# A nanobody against the UPF0102 protein DC042_14270

An arginine on a β-strand is the most distinctive residue of this site on DC042_14270, a UPF0102 protein from Bacteroidota. The nanobody's CDR3 loop hydrogen-bonds to its backbone and gathers around its side chain.

Target sequence: MDERHELGQAGEQAAVDHLVSKGYVIIERNWRFGHKEIDIVARDRNDLVVVEVKSRNAPVLELPEQAVNRTKQRFLISAANAFVRYRRIPLEVRFDIIYVVYEKGQPRISHIRNAFYPIL

Starting nanobody: EVQLVESGGGVVQPGGSLRLSCAASGFTFSSYDMRWYRQAAGIERELIASIDPRGTTKYVDSVKGRFTISRDNSENTMYLQMNSLRAEDTGLYYCAALVPEDPDTILIYWGQGTLVTVSS

This is the structural model for those sequences.
Amino acid sequence: MDERHELGQAGEQAAVDHLVSKGYVIIERNWRFGHKEIDIVARDRNDLVVVEVKSRNAPVLELPEQAVNRTKQRFLISAANAFVRYRRIPLEVRFDIIYVVYEKGQPRISHIRNAFYPIL
Amino acid sequence: EVQLVESGGGVVQPGGSLRLSCAASGFTFSSYDMRWYRQAAGIERELIASIDPRGTTKYVDSVKGRFTISRDNSENTMYLQMNSLRAEDTGLYYCAALVPEDPDTILIYWGQGTLVTVSS
């Protein structure tokens, strides 16, 4: 297992801990269906929240919303639609991004709620 | 609560001009970063311009020199002056406000969008 895989796993756990501390209920982690993947699915009150986690060992130079490009946004929207359809969930879907930046082994969270608006 | 209402969209010929407005309410407008995004059909929303509370502006290369973002804090309104419009500028234009909720969390508020059509 390489450093990037370990960084991603540690970052995902830090994101989960952050979400739980904010009162979210975790529904799924690493959900996969065919080629569709979602890092975290959570519930925040009446919203189903699809969360993309980005982990780094060094300061991030790009804007948070730019880290999820056009292709990834379409991918996440498609995955969210599949999740909602197969689980028959009546909640509105919200897309969040969580950056986890490790500085000297310590995680720092940057959570962007409602990071992009879905296109159907 | 927080509302962002765009206006000023319409149909214009190539080379023409439009001025978009984003009327804001429900938050301290003068305190937060404001942004314009653009969404062409079938494509994810892209950032095109931003303005901070001090009036510092940033633009993507494709609009630099043609578009001017501004704000009037006394009227709680942000503007986008669009000159030398091209067919590829056609799309739905959204304003957004970046509002810190916690030290680790930013909530993005979105307007409903105003349609700009540049047709020959």
């Amino acid at each position: 297992m390489d450093e990037r895989h370990e960084l991603g796993q540690a970052g995902e756990q830090a994101a989960v801990d952050h979400l739980v501390s904010k009162g979210y209920v975790i529904i799924e982690r690493n959900w996969r269906f065919g080629h569709k993947e979602i890092d975290i699915v959570a519930r925040d009150r009446n919203d189903l929240v699809v969360v993309e986690v980005k982990s780094r060992n060094a300061p991030v130079l790009e804007l948070p919303e730019q880290a999820v490009n056009r292709t990834k946004q379409r991918f996440l929207i498609s995955a969210a639609n599949a999740f909602v359809r197969y689980r028959r969930i009546p909640l509105e879907v919200r897309f969040d991004i969580i950056y986890v930046v490790y500085e000297k082994g310590q995680p720092r969270i940057s959570h962007i709620r409602n990071a992009f608006y879905p296109i159907l | 609560e927080v509302q962002l209402v765009e206006s000023g969209g319409g149909v214009v010929q190539p080379g023409g001009s439009l001025r978009l407005s984003c009327a804001a309410s429900g938050f301290t407008f003068s305190s937060y970063d404001m942004r314009w995004y653009r969404q062409a059909a079938g494509i994810e929303r892209e950032l095109i311009a931003s303005i901070d509370p001090r009036g510092t502006t940033k633009y993507v290369d494709s609009v630099k020199g043609r578009f001017t973002i501004s704000r009037d804090n006394s009227e709680n309104t942000m503007y986008l002056q669009m000159n030398s419009l091209r067919a590829e500028d056609t799309g739905l234009y959204y304003c957004a406000a970046l509002v810190p909720e916690d030290p680790d969390t930013i909530l993005i508020y979105w307007g409903q969008g105003t349609l700009v059509t540049v047709s020959s």

The arginine is target Arg113, with residues numbered sequentially along each chain rather than by an antibody scheme. CDR3 runs beside target His111 to Asn114 and forms salt bridges with target Lys22 on a helix. Elsewhere, CDR1 and framework residues meet target Glu65, Asn69, Arg70 and Tyr117.

All structures and binding effects here are computed predictions, and experiments might show otherwise. Each mutant changes one binder residue in the template, meaning the best design so far.

## 1. Ile108→Pro

Ile108→Pro is predicted to be severely damaging. The isoleucine rests against target Ile112, and its backbone hydrogen-bonds to target Arg113 and Asn114. The mutant cannot be placed reliably. Proline lacks an amide hydrogen and restricts the backbone, so it probably disrupts this pairing.

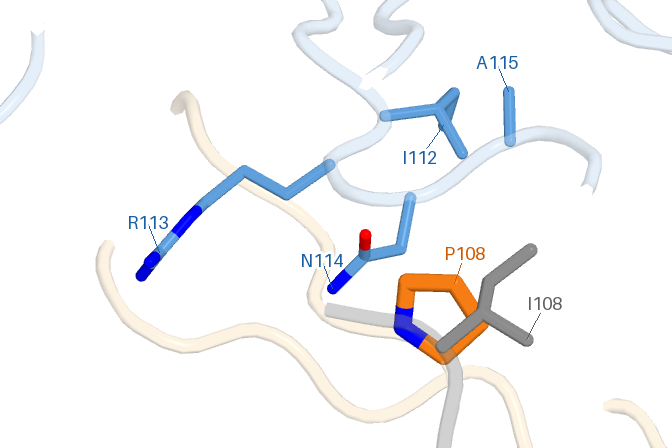
Ile108→Pro beside target Ile112, Arg113 and Asn114, with the old side chain gray, the new one orange and target residues blue. Dashes in these pictures mark polar contacts in a single prediction; the text follows the consensus of the predictions, so the two can differ.

## 2. Arg35→Glu

Arg35→Glu, in CDR1, scores far below the template. Arginine forms a salt bridge with target Glu65, whereas the mutant has no dependable binding mode. Reversing the charge likely turns attraction into repulsion.

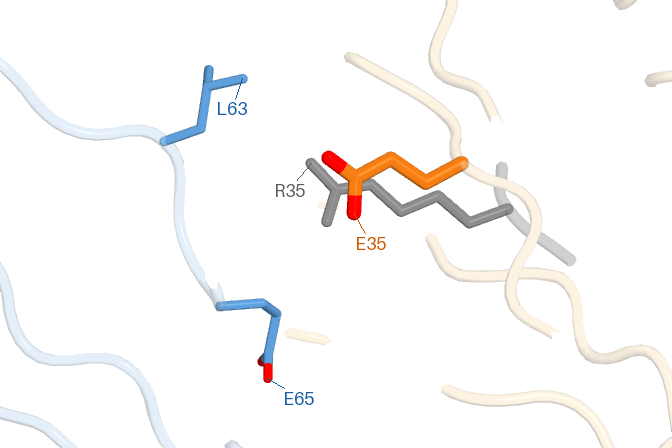
Arg35→Glu near target Leu63 and Glu65.

## 3. Ile106→Phe

Ile106→Phe is predicted to impair binding greatly. This CDR3 residue pairs its backbone with target His111 and Arg113 and lays its side chain on target Ile112. With phenylalanine the complex becomes uncertain, perhaps because the ring is too bulky to let the backbones meet.

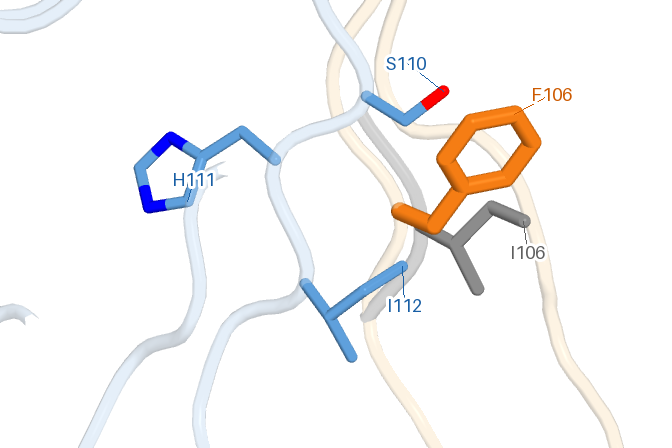
Ile106→Phe beside target Ser110, His111 and Ile112.

## 4. Ile106→Ser

Ile106→Ser scores below the template. No trustworthy structure emerges, so the new contacts are unknown. A small polar side chain presumably cannot replace isoleucine's hydrophobic contact with target Ile112, although it costs less than phenylalanine.

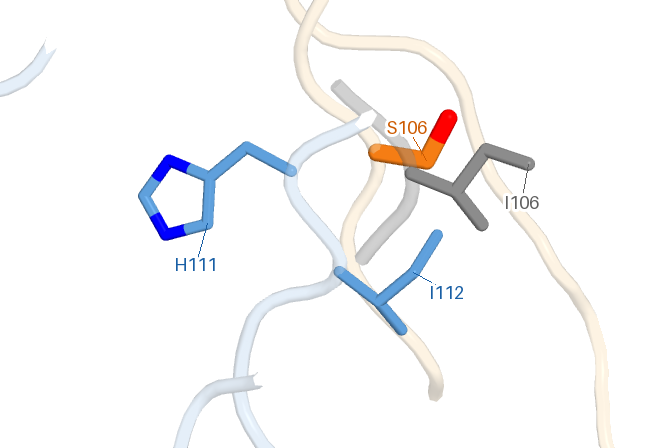
Ile106→Ser beside target His111 and Ile112.

## 5. Glu101→Asp

Glu101→Asp, in CDR3, is predicted to be highly damaging. Glutamate both lies against target Arg113 and forms a salt bridge with it, while the mutant's placement is unresolved. Aspartate keeps the charge but loses a methylene group, which may leave too little nonpolar surface to meet the arginine.

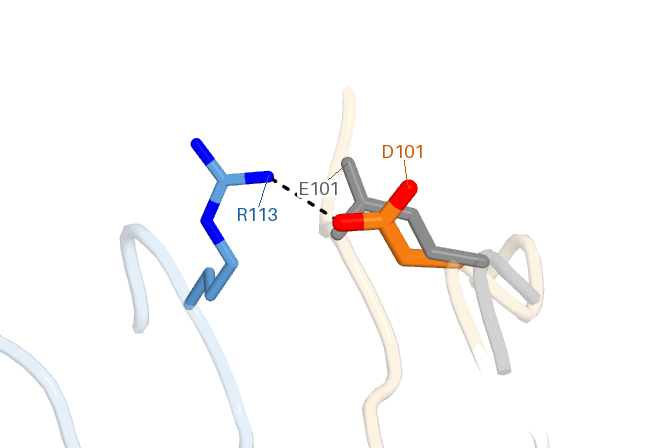
Glu101→Asp next to target Arg113.

## 6. Leu107→His

Leu107→His is predicted to improve binding, and this mutant becomes the template. Both side chains lean on target Arg113, so the contacts do not explain the gain. One possibility is that a compact, polar ring suits the arginine's flat guanidinium group better.

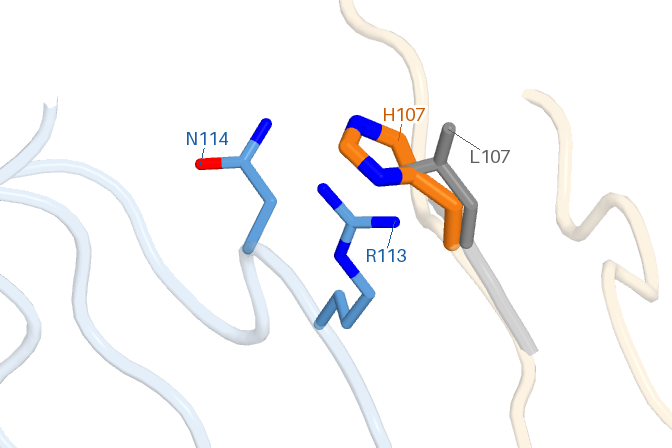
Leu107→His beside target Arg113 and Asn114.

## 7. Asp102→Gln

Asp102→Gln, in CDR3, scores below the new template. Aspartate forms a salt bridge with target Lys22. Glutamine still touches the lysine and hydrogen-bonds to it, but a neutral amide appears to be a poorer partner than a negative charge.

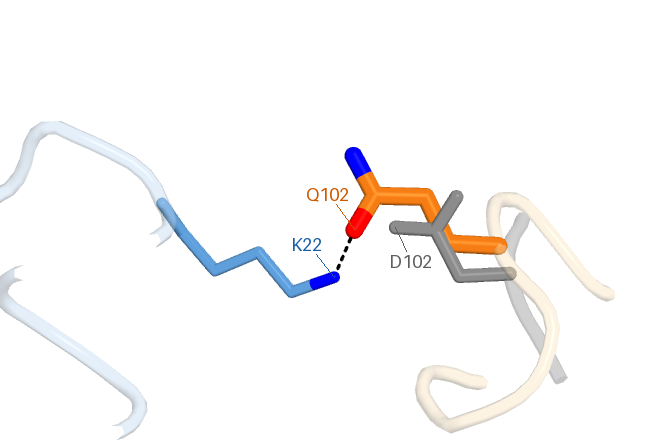
Asp102→Gln next to target Lys22.

## 8. Ile106→Ser with His107 present

Ile106→Ser, now on the template carrying His107, is predicted to impair binding. Serine keeps the backbone hydrogen bonds to target His111 and Arg113 but loses the contact with target Ile112. Binder Leu98 now touches that isoleucine, and binder Asp104 touches target His18, without making up the deficit. The side chain therefore seems to matter even when backbone pairing survives.

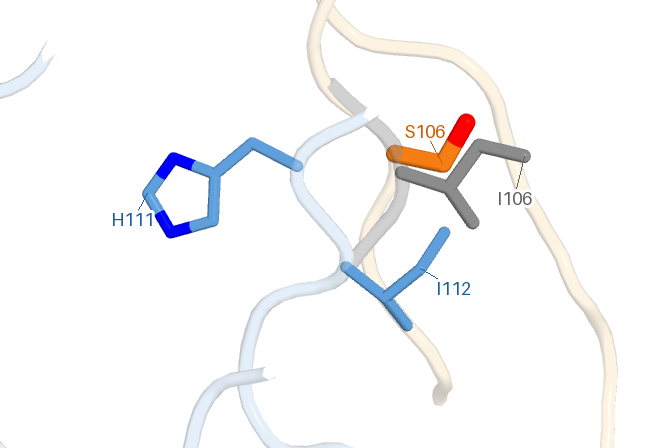
Ile106→Ser in the His107 template, near target His111 and Ile112.

## 9. Ile106→Tyr

Ile106→Tyr scores far below the template. Isoleucine's fit against target His111 to Arg113 gives way to an ill-defined complex. Tyrosine thus behaves like phenylalanine, supporting the inference that an aromatic ring has too little room here.

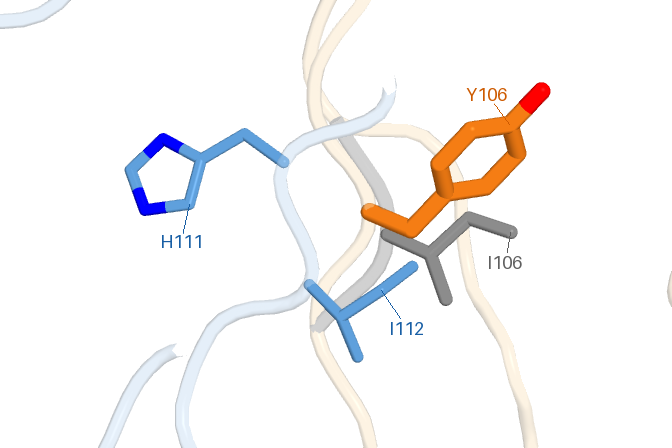
Ile106→Tyr beside target His111 and Ile112.

## 10. Arg54→Ser

Arg54→Ser is predicted to be tolerated, scoring about level with the template. Neither residue makes a lasting target contact from this CDR2 position, which probably explains the indifference to size and charge. The template keeps arginine.

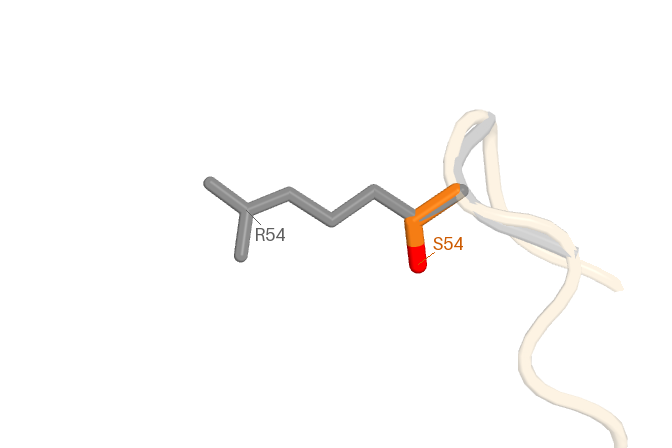
Arg54→Ser, with the old binder laid onto the new pose and no target residue close enough to draw.

## 11. Thr105→Glu

Thr105→Glu is predicted to be strongly damaging. Threonine sits against target His111 and Arg113, and the mutant finds no convincing arrangement. A negative charge might look attractive beside arginine, but the short, β-branched threonine probably fits the space and the extended CDR3 backbone better.

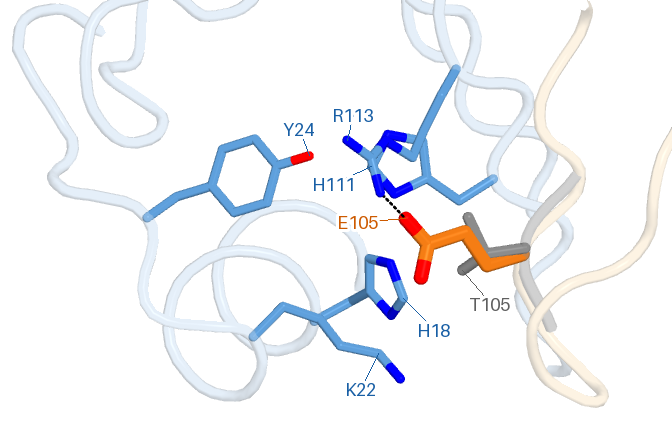
Thr105→Glu among target His18, Lys22, Tyr24, His111 and Arg113.

## 12. Arg35→Asn

Arg35→Asn is predicted to impair binding sharply. Asparagine cannot reproduce the salt bridge to target Glu65, and the bound position becomes unreliable. Since neutral and acidic replacements both fare badly, repulsion alone is an unlikely explanation. Arginine's positive charge, its reach or both seem to matter.

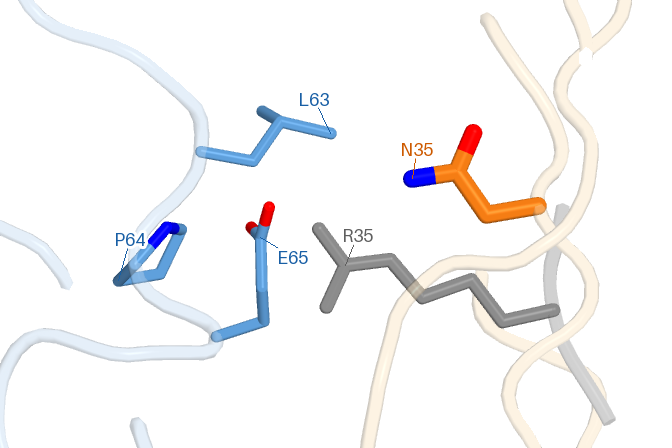
Arg35→Asn near target Leu63, Pro64 and Glu65.

## 13. Glu101→Leu

Glu101→Leu is predicted to be advantageous and joins His107 in the template. Leucine gives up the salt bridge to target Arg113 but stays against that residue, and binder Tyr37 gains packing with target Glu65. Together with the aspartate mutant, this suggests that nonpolar contact counts for more than charge here. Arginine has a hydrocarbon stem as well as a charged tip.

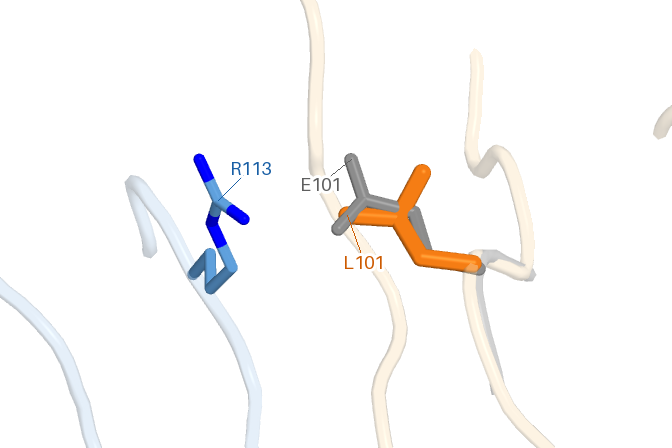
Glu101→Leu next to target Arg113.

## 14. Asp104→Lys

Asp104→Lys scores far below the updated template. This CDR3 aspartate forms a salt bridge with target Lys22, touches target Ile109 and pairs its backbone with target His111. The mutant yields no credible complex, plausibly because the two lysines repel each other.

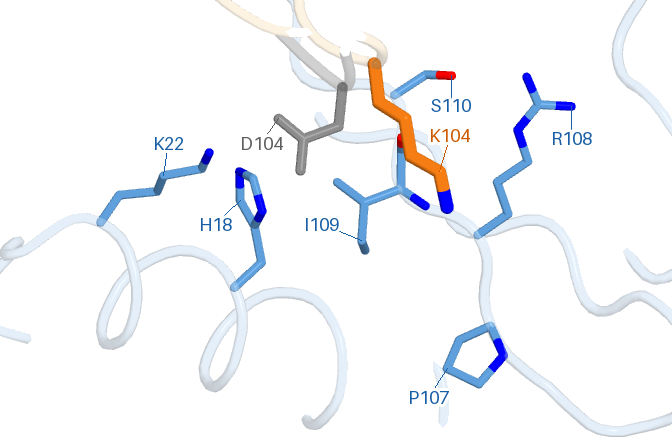
Asp104→Lys laid onto the earlier design's pose, near target His18, Lys22 and Ile109.

## 15. Asp104→Leu

Asp104→Leu is predicted to be damaging. Leucine keeps the backbone bond to target His111 and touches target His18, but loses target Lys22 and Ile109. The framework contacts shift too: binder Glu44 leaves target Asn69 and gains target Gln73 and a salt bridge to target Arg74, while binder Tyr37 loses its packing with target Glu65. Removing the negative charge at position 104 seems costly, though less so than reversing it.

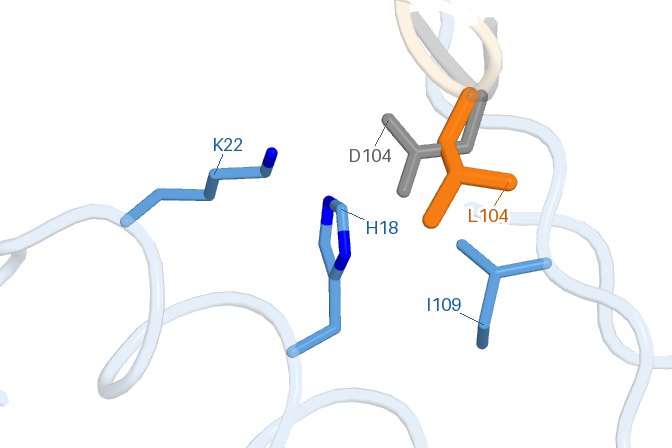
Asp104→Leu near target His18, Lys22 and Ile109.

## 16. His107→Trp

His107→Trp is predicted to impair binding severely. In the current template, histidine hydrogen-bonds to target Arg113 and nestles against both it and target Asn114. The tryptophan mutant cannot be positioned with confidence. Its larger ring system may crowd these residues and forfeit the hydrogen bond.

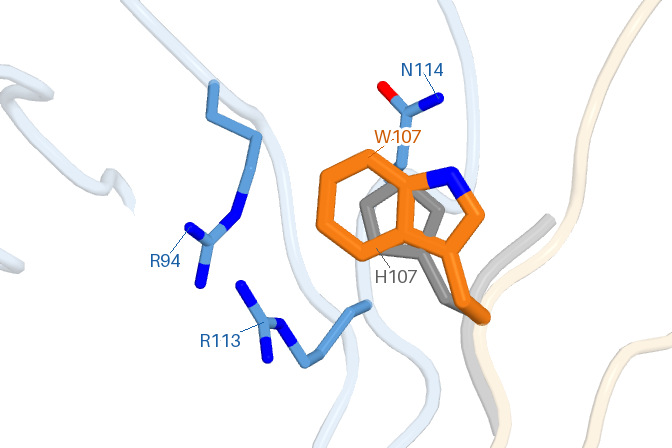
His107→Trp near target Arg94, Arg113 and Asn114.

## 17. Pro100→Arg

Pro100→Arg scores above the template and is carried forward. Neither residue touches the target consistently, although binder Asp104 regains contact with target His18. The contacts offer no direct explanation, but replacing a rigid proline may let CDR3 settle differently.

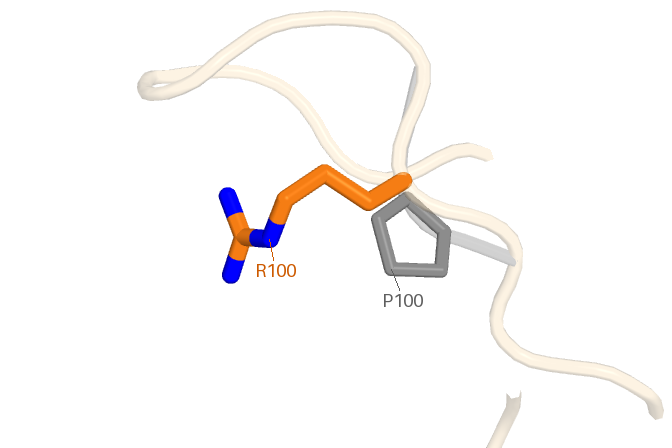
Pro100→Arg, with no target residue close enough to draw.

## The resulting nanobody

The best design combines Pro100→Arg + Glu101→Leu + Leu107→His. It scores far above the starting nanobody, and its interface is predicted with confidence.

Final sequence: EVQLVESGGGVVQPGGSLRLSCAASGFTFSSYDMRWYRQAAGIERELIASIDPRGTTKYVDSVKGRFTISRDNSENTMYLQMNSLRAEDTGLYYCAALVRLDPDTIHIYWGQGTLVTVSS

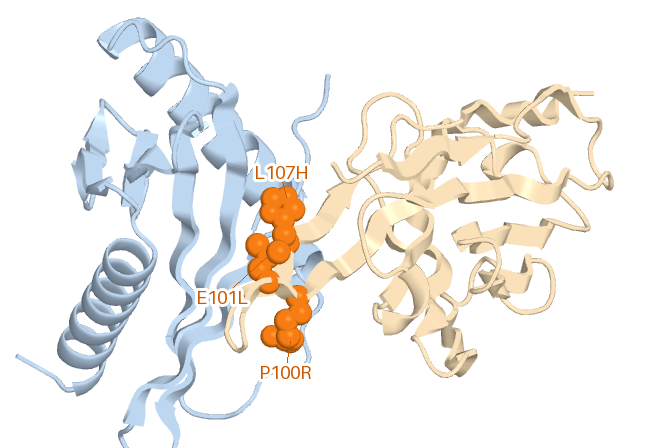
The whole final complex, with the target pale blue, the binder pale orange and side chains that differ from the start as orange spheres.

## What this target wants from a binder

The predictions favor a CDR3 whose backbone pairs with the target from His111 to Asn114, through binder positions 104, 106 and 108. Along this stretch they prefer β-branched residues: threonine at 105 and isoleucine at 106 and 108. Glutamate at 105, serine or a bulky aromatic ring at 106, and proline at 108 are disfavored.

Around target Arg113, the preference appears to be for close fit over opposite charge. Nonpolar leucine at binder position 101 and compact, hydrogen-bonding histidine at 107 do best among the residues tried, while aspartate at 101 and tryptophan at 107 are best avoided. Target Lys22, by contrast, favors negative partners at both binder positions 102 and 104. Away from direct contact, arginine is preferred to proline at binder position 100.

Outside CDR3, binder Tyr37 meets target Glu65, binder Gly42 and Glu44 meet target Arg70, binder Leu47 meets target Leu63, and binder Arg45 and Trp110 meet target Tyr117, although no mutant tests these framework positions. The predictions also favor keeping the long, positive binder Arg35. Its salt bridge is not among the final design's contacts, but both glutamate and asparagine there are predicted to be severely damaging.